Biochemist: The target is a polymerase nucleotidyl transferase domain-containing protein from Schaalia cardiffensis: MSTSTHLTPPVVMGEIMSRADEVRAIVRAHHGTGKIAVFGSQVTGKATKESDIDLLVEFGEGTSLLDVVAAEAELSELFGRPVDIMSFRASGYAADHARRQAVLLV

The starting binder is a 122-residue nanobody: QVQLVESGGGLVQAGGSLRLSCAASGSLSNFEFVGWYRQAPGKQRELVAVIMSDGITDYADSVEGRSTISSDNAKNTVYLQLSSLKPEDTAVYYCNAKPRREFAPGGQDNYWGQGTQVTVSS

Predicted structure:
Amino acid sequence: MSTSTHLTPPVVMGEIMSRADEVRAIVRAHHGTGKIAVFGSQVTGKATKESDIDLLVEFGEGTSLLDVVAAEAELSELFGRPVDIMSFRASGYAADHARRQAVLLV
Amino acid sequence: QVQLVESGGGLVQAGGSLRLSCAASGSLSNFEFVGWYRQAPGKQRELVAVIMSDGITDYADSVEGRSTISSDNAKNTVYLQLSSLKPEDTAVYYCNAKPRREFAPGGQDNYWGQGTQVTVSS
């Protein structure tokens, strides 16, 4: 696949960054610490307008599975496309790769 | 595309029980998780229970101790058993399923059912 979709540039990274306060508010409502990063196709430049948004999120103590699932749903509604959350504390090769690739939401 | 069809709602007296069903048109193994949401009139939608593909479950405080989420993979159905029902449990209950990433390349949203009404009379 080429670096961009025809006629619709991949402005999703800029949109994600511009809405950082909204994203942090949603995450904090679900026991997130506020540390959030973007990884995956949005960072590699391979994203299309239909691509998922992949986020690393740091969650505090007391975080439930419901918190993560609900945060994903609320963020997906915010952006009008699927959001997948991976914990900053996740183990394994995929998580290590995501953390190395990621761009912090400031 | 997967269809989710809820059933089992109805009118029930406070203190009663209902079992809600979410029948999927495809294999449950294609989902990362299935969750039950509810929405009462004038309120925001609330996630009340979730079951992960590995069988791990979790519950909102509002229904913990009074609900059980479970799955029957042979029937491609997820259940929400509600007991000790209160008027506050009155809502439309929705099944929601997140496809596993390998089955939703680029942009596939979660699947939603049509909802089933639960009405708890005092």

Where does it sit?

Structural biologist: Against a helical stretch of the target, where hydrophobic L65, L66, V69, A70 and A73 lie beside acidic E72 and E77. The site extends over target P82 and V83 to an acidic patch of D52, D54 and D84. Numbering is sequential along each chain, without an antibody scheme. All structures and binding effects here are computed rather than measured.

Biochemist: The starting design is our reference until something beats it. Predict the direction in which M52L shifts affinity.

Structural biologist: Neither direction; affinity is likely unchanged. In CDR2, methionine and leucine both rest against target L65, so either hydrophobic side chain seems adequate. The reference keeps M52.

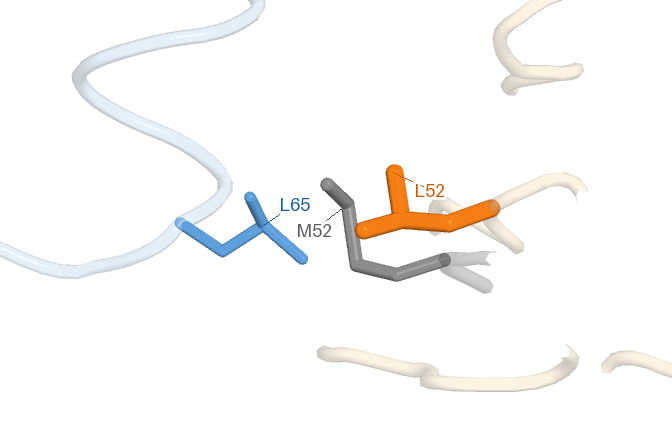
M52L beside target L65, with the old side chain gray, the new one orange and target residues blue. Throughout, dashed lines are the polar contacts of just the one model drawn; only those that persist from model to model count as bonds in the text.

Biochemist: Can I order F33I+R101Q without worrying about losing binding?

Structural biologist: No, binding likely drops sharply. In the reference, CDR1's F33 contacts target V69, and CDR3's R101 forms salt bridges with target D54 and D84. The variant has no reliable pose, and losing either the ring or the charge could be responsible.

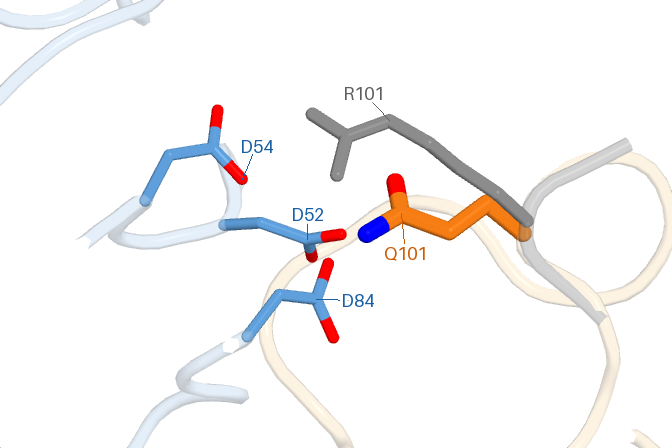
R101Q overlaid on the reference pose, near target D52, D54 and D84.

Biochemist: Claim: F33D binds better than the reference. Agree or disagree?

Structural biologist: Disagree; it is predicted to bind far worse, and cannot be placed with confidence. A short carboxylate probably makes a poor substitute for a ring against hydrophobic target V69, especially with target E72 nearby.

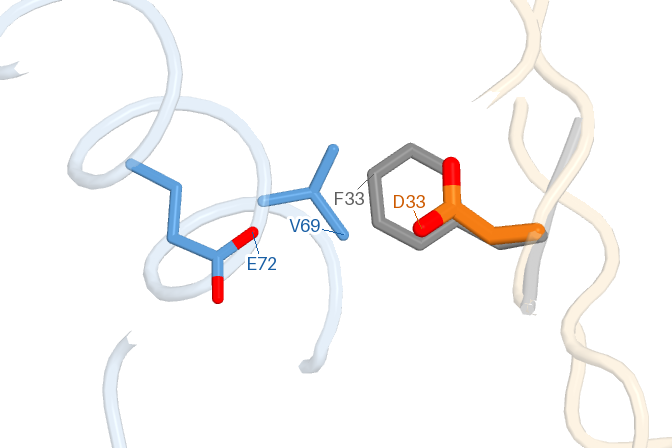
F33D overlaid on the reference pose, near target V69 and E72.

Biochemist: I'm worried F33I+Y59F might wreck binding. Should I be?

Structural biologist: Yes, binding is predicted to worsen greatly, leaving no dependable pose. The binder loses its ring against target V69, while CDR2's Y59, which only grazes target L66, loses its hydroxyl. I suspect F33I, but the pair doesn't isolate it.

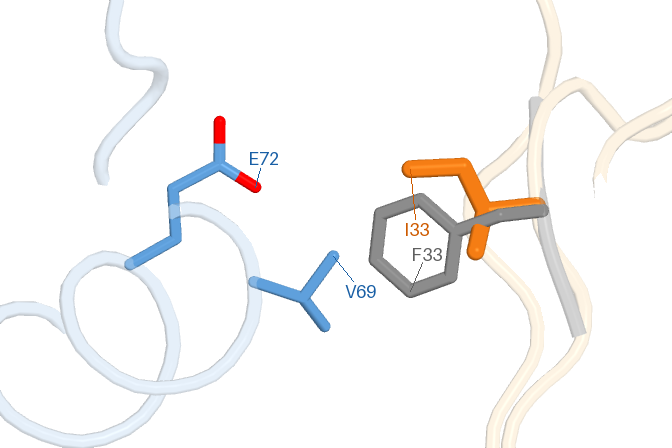
F33I with target V69 and E72.

Biochemist: Evaluate F33L+V50Y against the reference.

Structural biologist: It probably underperforms by a wide margin, and its placement is uncertain. CDR2's V50 nestles against target L65 and L66, where tyrosine may be too bulky. F33L also removes the ring beside target V69, so either could hurt.

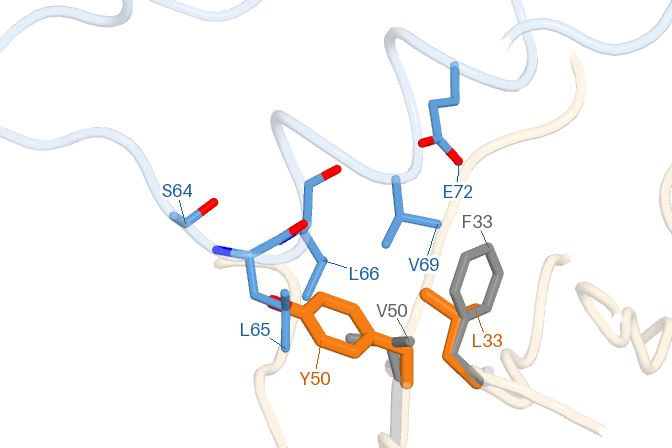
F33L+V50Y overlaid on the reference pose, near target L65, L66, V69 and E72.

Biochemist: Is G107F likely to be harmful to binding?

Structural biologist: Yes, likely very harmful. G107 in CDR3 makes a backbone-to-backbone hydrogen bond with target E50. A large ring may not fit such a close approach, though there is no trustworthy pose to confirm that.

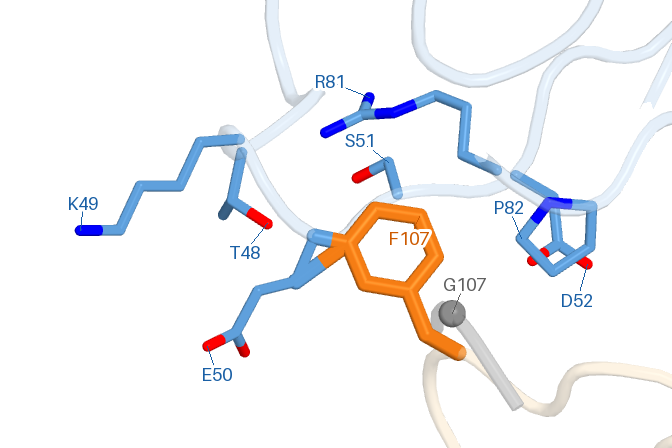
G107F among target K49, E50, D52, R81 and P82.

Biochemist: Which way does F33I+G107D shift affinity?

Structural biologist: Downward; affinity likely falls steeply, with no clear binding arrangement. The ring against target V69 goes, and an acid replaces the glycine that bonds to target E50. Poorer packing and charge repulsion are both plausible.

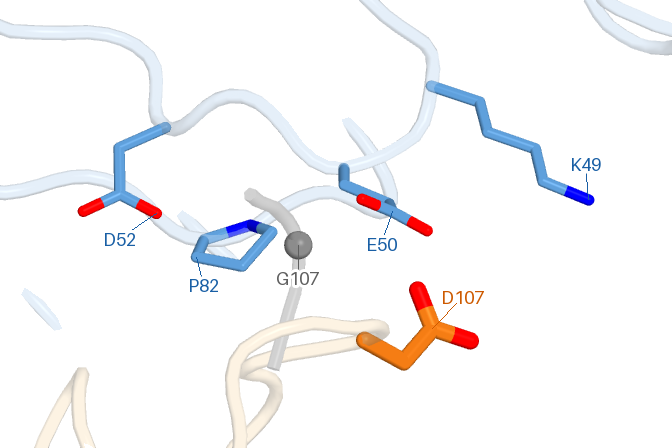
G107D with target K49, E50, D52 and P82.

Biochemist: Can I order R101N and expect to keep binding?

Structural biologist: No, binding likely drops a long way, and no convincing pose emerges. Asparagine is short and neutral, so it cannot reproduce arginine's salt bridges to target D54 and D84. This single mutation suggests they matter greatly.

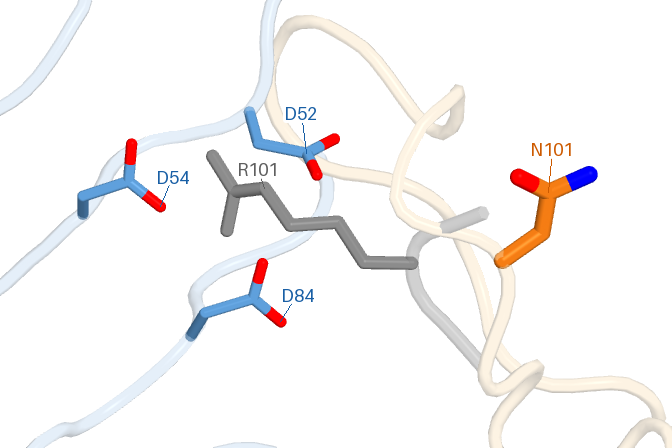
R101N overlaid on the reference pose, near target D52, D54 and D84.

Biochemist: Claim: P105R+G107P is a better binder than the reference. Agree or disagree?

Structural biologist: Agree, it is predicted to bind better, and becomes the reference. In CDR3, position 105 has no lasting target contact before or after. P107 gives up glycine's hydrogen bond to target E50 and just brushes target G80, R81 and P82. Those contacts don't explain the gain. Proline might shape the loop, or arginine might complement the acidic site.

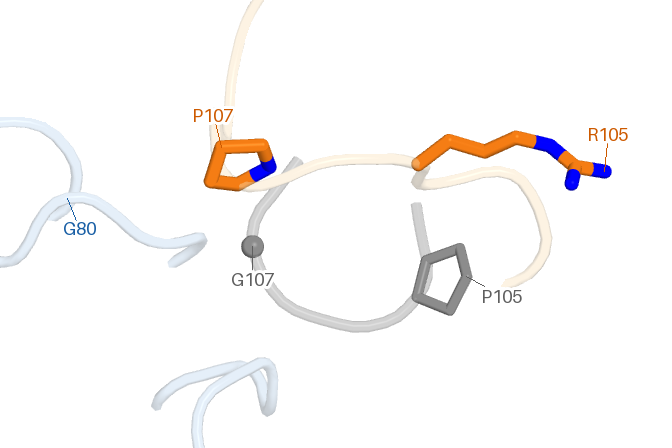
P105R+G107P with target G80, the previous binder overlaid on the new pose.

Biochemist: Should I worry that V50A+P107E might wreck binding?

Structural biologist: Yes, predicted binding is much weaker, and the pose is unresolved. Alanine offers target L65 less surface than valine does. Glutamate replaces the proline near target G80, R81 and P82, possibly loosening the loop. Their effects can't be separated.

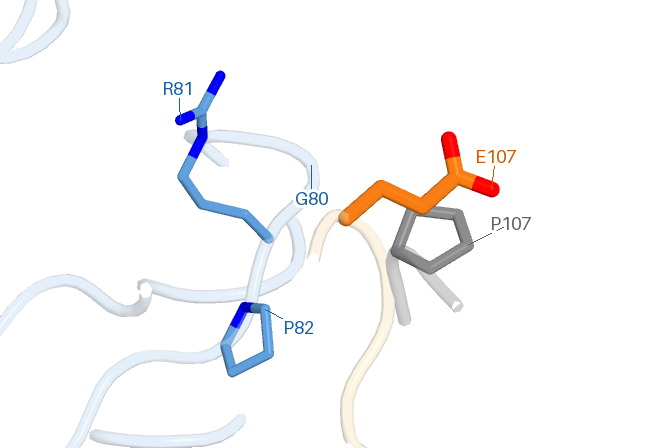
P107E overlaid on the reference pose, near target G80, R81 and P82.

Biochemist: Evaluate how R101K+D109E compares with the reference.

Structural biologist: It probably underperforms. The reference's R101 bridges to target D52, D54 and D84 and also lies against D52; lysine keeps the bridges but loses that packing. In CDR3, E109 retains aspartate's contact with target P82, but no longer rests on target S76 or sits close to D84. Elsewhere, binder K98 loses its hydrogen bond to target V83. These losses may outweigh a new contact between binder P107 and target E50.

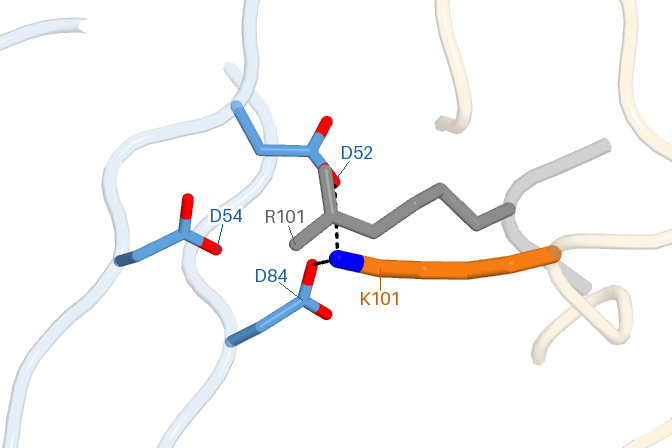
R101K with target D52, D54 and D84.

Biochemist: Is P99R likely to harm binding?

Structural biologist: No, it is likely beneficial, and joins the reference. Neither residue at this CDR3 position touches the target consistently, so contacts offer no explanation. An altered loop shape or extra positive charge might help.

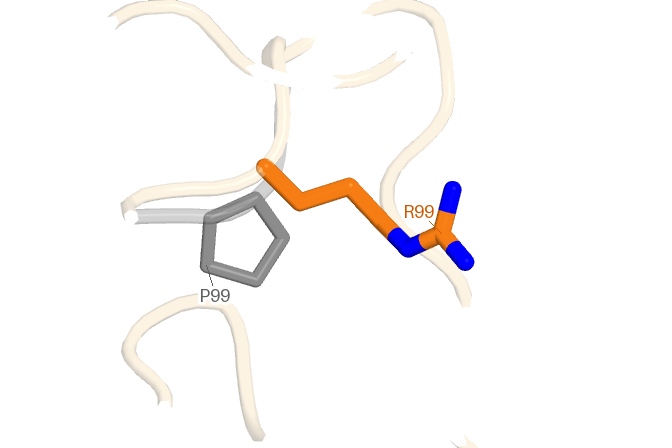
P99R, with no target residue close enough to draw.

Biochemist: Predict how K98H+D109I shifts affinity.

Structural biologist: Downward; affinity likely drops heavily, with no reliable placement. CDR3's K98 forms salt bridges with target E72 and D84 and hydrogen-bonds to the target's V83 backbone. Shorter, mostly neutral histidine probably cannot do the same, although isoleucine replacing aspartate beside target P82 may contribute.

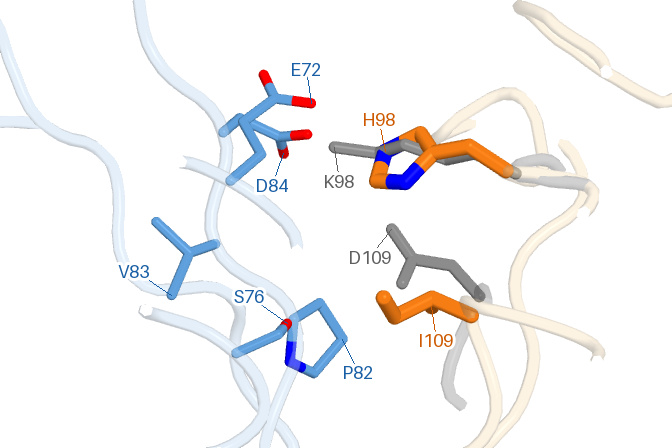
K98H+D109I overlaid on the reference pose, near target E72, P82, V83 and D84.

Biochemist: Can I order F33H+N110Q without fear of losing binding?

Structural biologist: Yes, binding should improve, and both mutations enter the reference. H33 keeps a flat ring against target V69. In CDR3, N110 has no stable contact, whereas the longer Q110 reaches target A73. Binder V50 also gains contact with target V69. Broader coverage of the helix may explain the gain, but neither mutation can take sole credit.

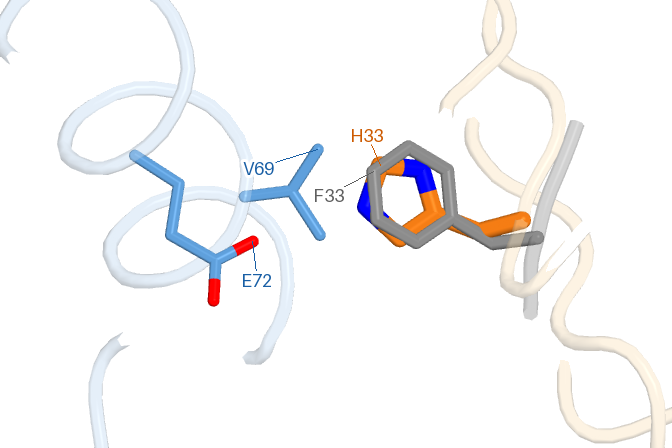
F33H with target V69 and E72.

Biochemist: Claim: D58T+D109S beats the reference. Agree or disagree?

Structural biologist: Disagree; it is expected to bind worse. In CDR2, T58 still touches target L65 and L66 but lacks aspartate's hydrogen bond to the L65 backbone, and binder V50 shifts from target L65 to L66. S109 stays against target P82 and removes a negative charge near target D84. The lost hydrogen bond may cost more than that relief provides.

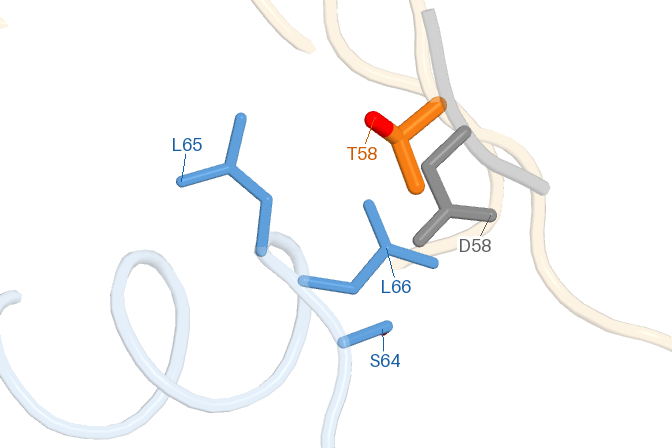
D58T with target S64, L65 and L66.

Biochemist: I'm worried about R101Y+D109Y. Should I be?

Structural biologist: Yes, binding is predicted to worsen severely. Y101 merely skims target D52, giving up the salt bridges to the acidic patch. Y109 extends beyond target P82 onto S76, G80 and R81 and hydrogen-bonds to the S76 backbone, but that apparently cannot compensate.

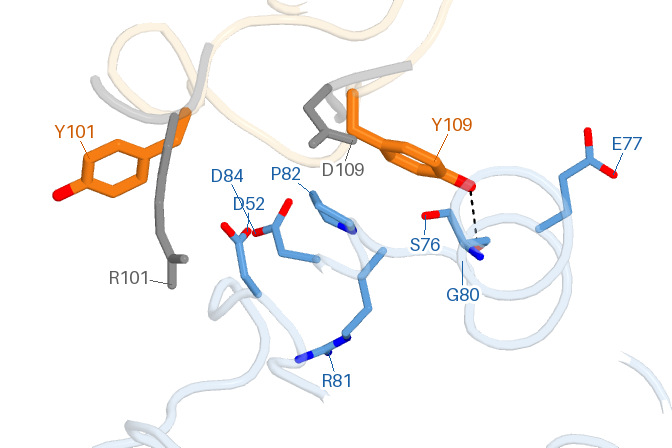
R101Y+D109Y with target D52, S76, G80, R81, P82 and D84.

Biochemist: Evaluate Y59I+D109F against the reference.

Structural biologist: It probably underperforms. I59 only grazes target L66, as tyrosine does. F109 removes the charge near target D84 and spreads from target P82 onto S76, G80 and R81, while binder V50 picks up target L66. The contacts don't account for the decline; more contact need not mean better predicted binding.

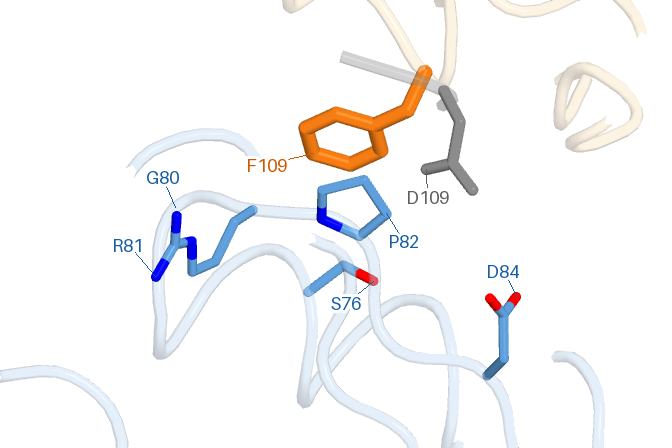
D109F with target S76, G80, R81, P82 and D84.

Biochemist: Which design comes out best overall?

Structural biologist: The one carrying F33H+P99R+P105R+G107P+N110Q, predicted to bind far better than the start, with a confidently modelled interface: QVQLVESGGGLVQAGGSLRLSCAASGSLSNFEHVGWYRQAPGKQRELVAVIMSDGITDYADSVEGRSTISSDNAKNTVYLQLSSLKPEDTAVYYCNAKRRREFARGPQDQYWGQGTQVTVSS

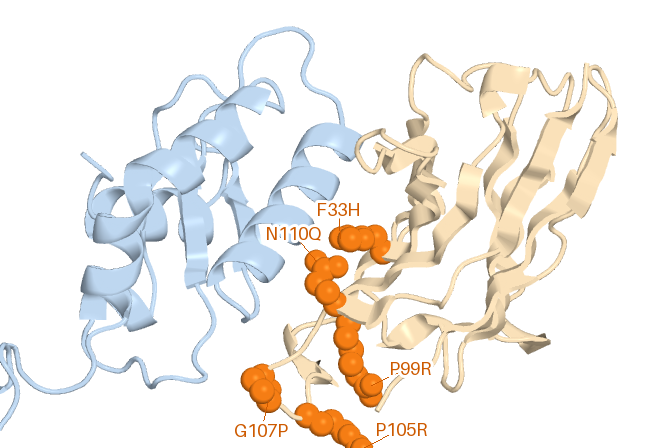
The final complex, with the target pale blue, the binder pale orange and the mutated side chains as orange spheres.

Biochemist: So what does this target want from a binder?

Structural biologist: The predictions favor long, positive side chains facing its acids: binder R101 against target D52, D54 and D84, and binder K98 against target E72, V83 and D84. Along the target's hydrophobic helix, they favor a ring at binder position 33, valine at 50, methionine or leucine at 52, and aspartate at 58 to bond with the target's L65 backbone. Binder Q110 extends that footprint to target A73. Framework L47 covers target L66, V69 and A70, and framework R45 pairs with target E77, though no variant tests either.

Within CDR3, they also favor R99 and the pairing of R105 with P107, despite little direct contact. They argue against neutralizing binder R101, putting an acid at 33 or placing a bulky ring at 107. Binder D109 looks worth keeping even beside target D84: every variant replacing it fares worse, although each also carries another mutation.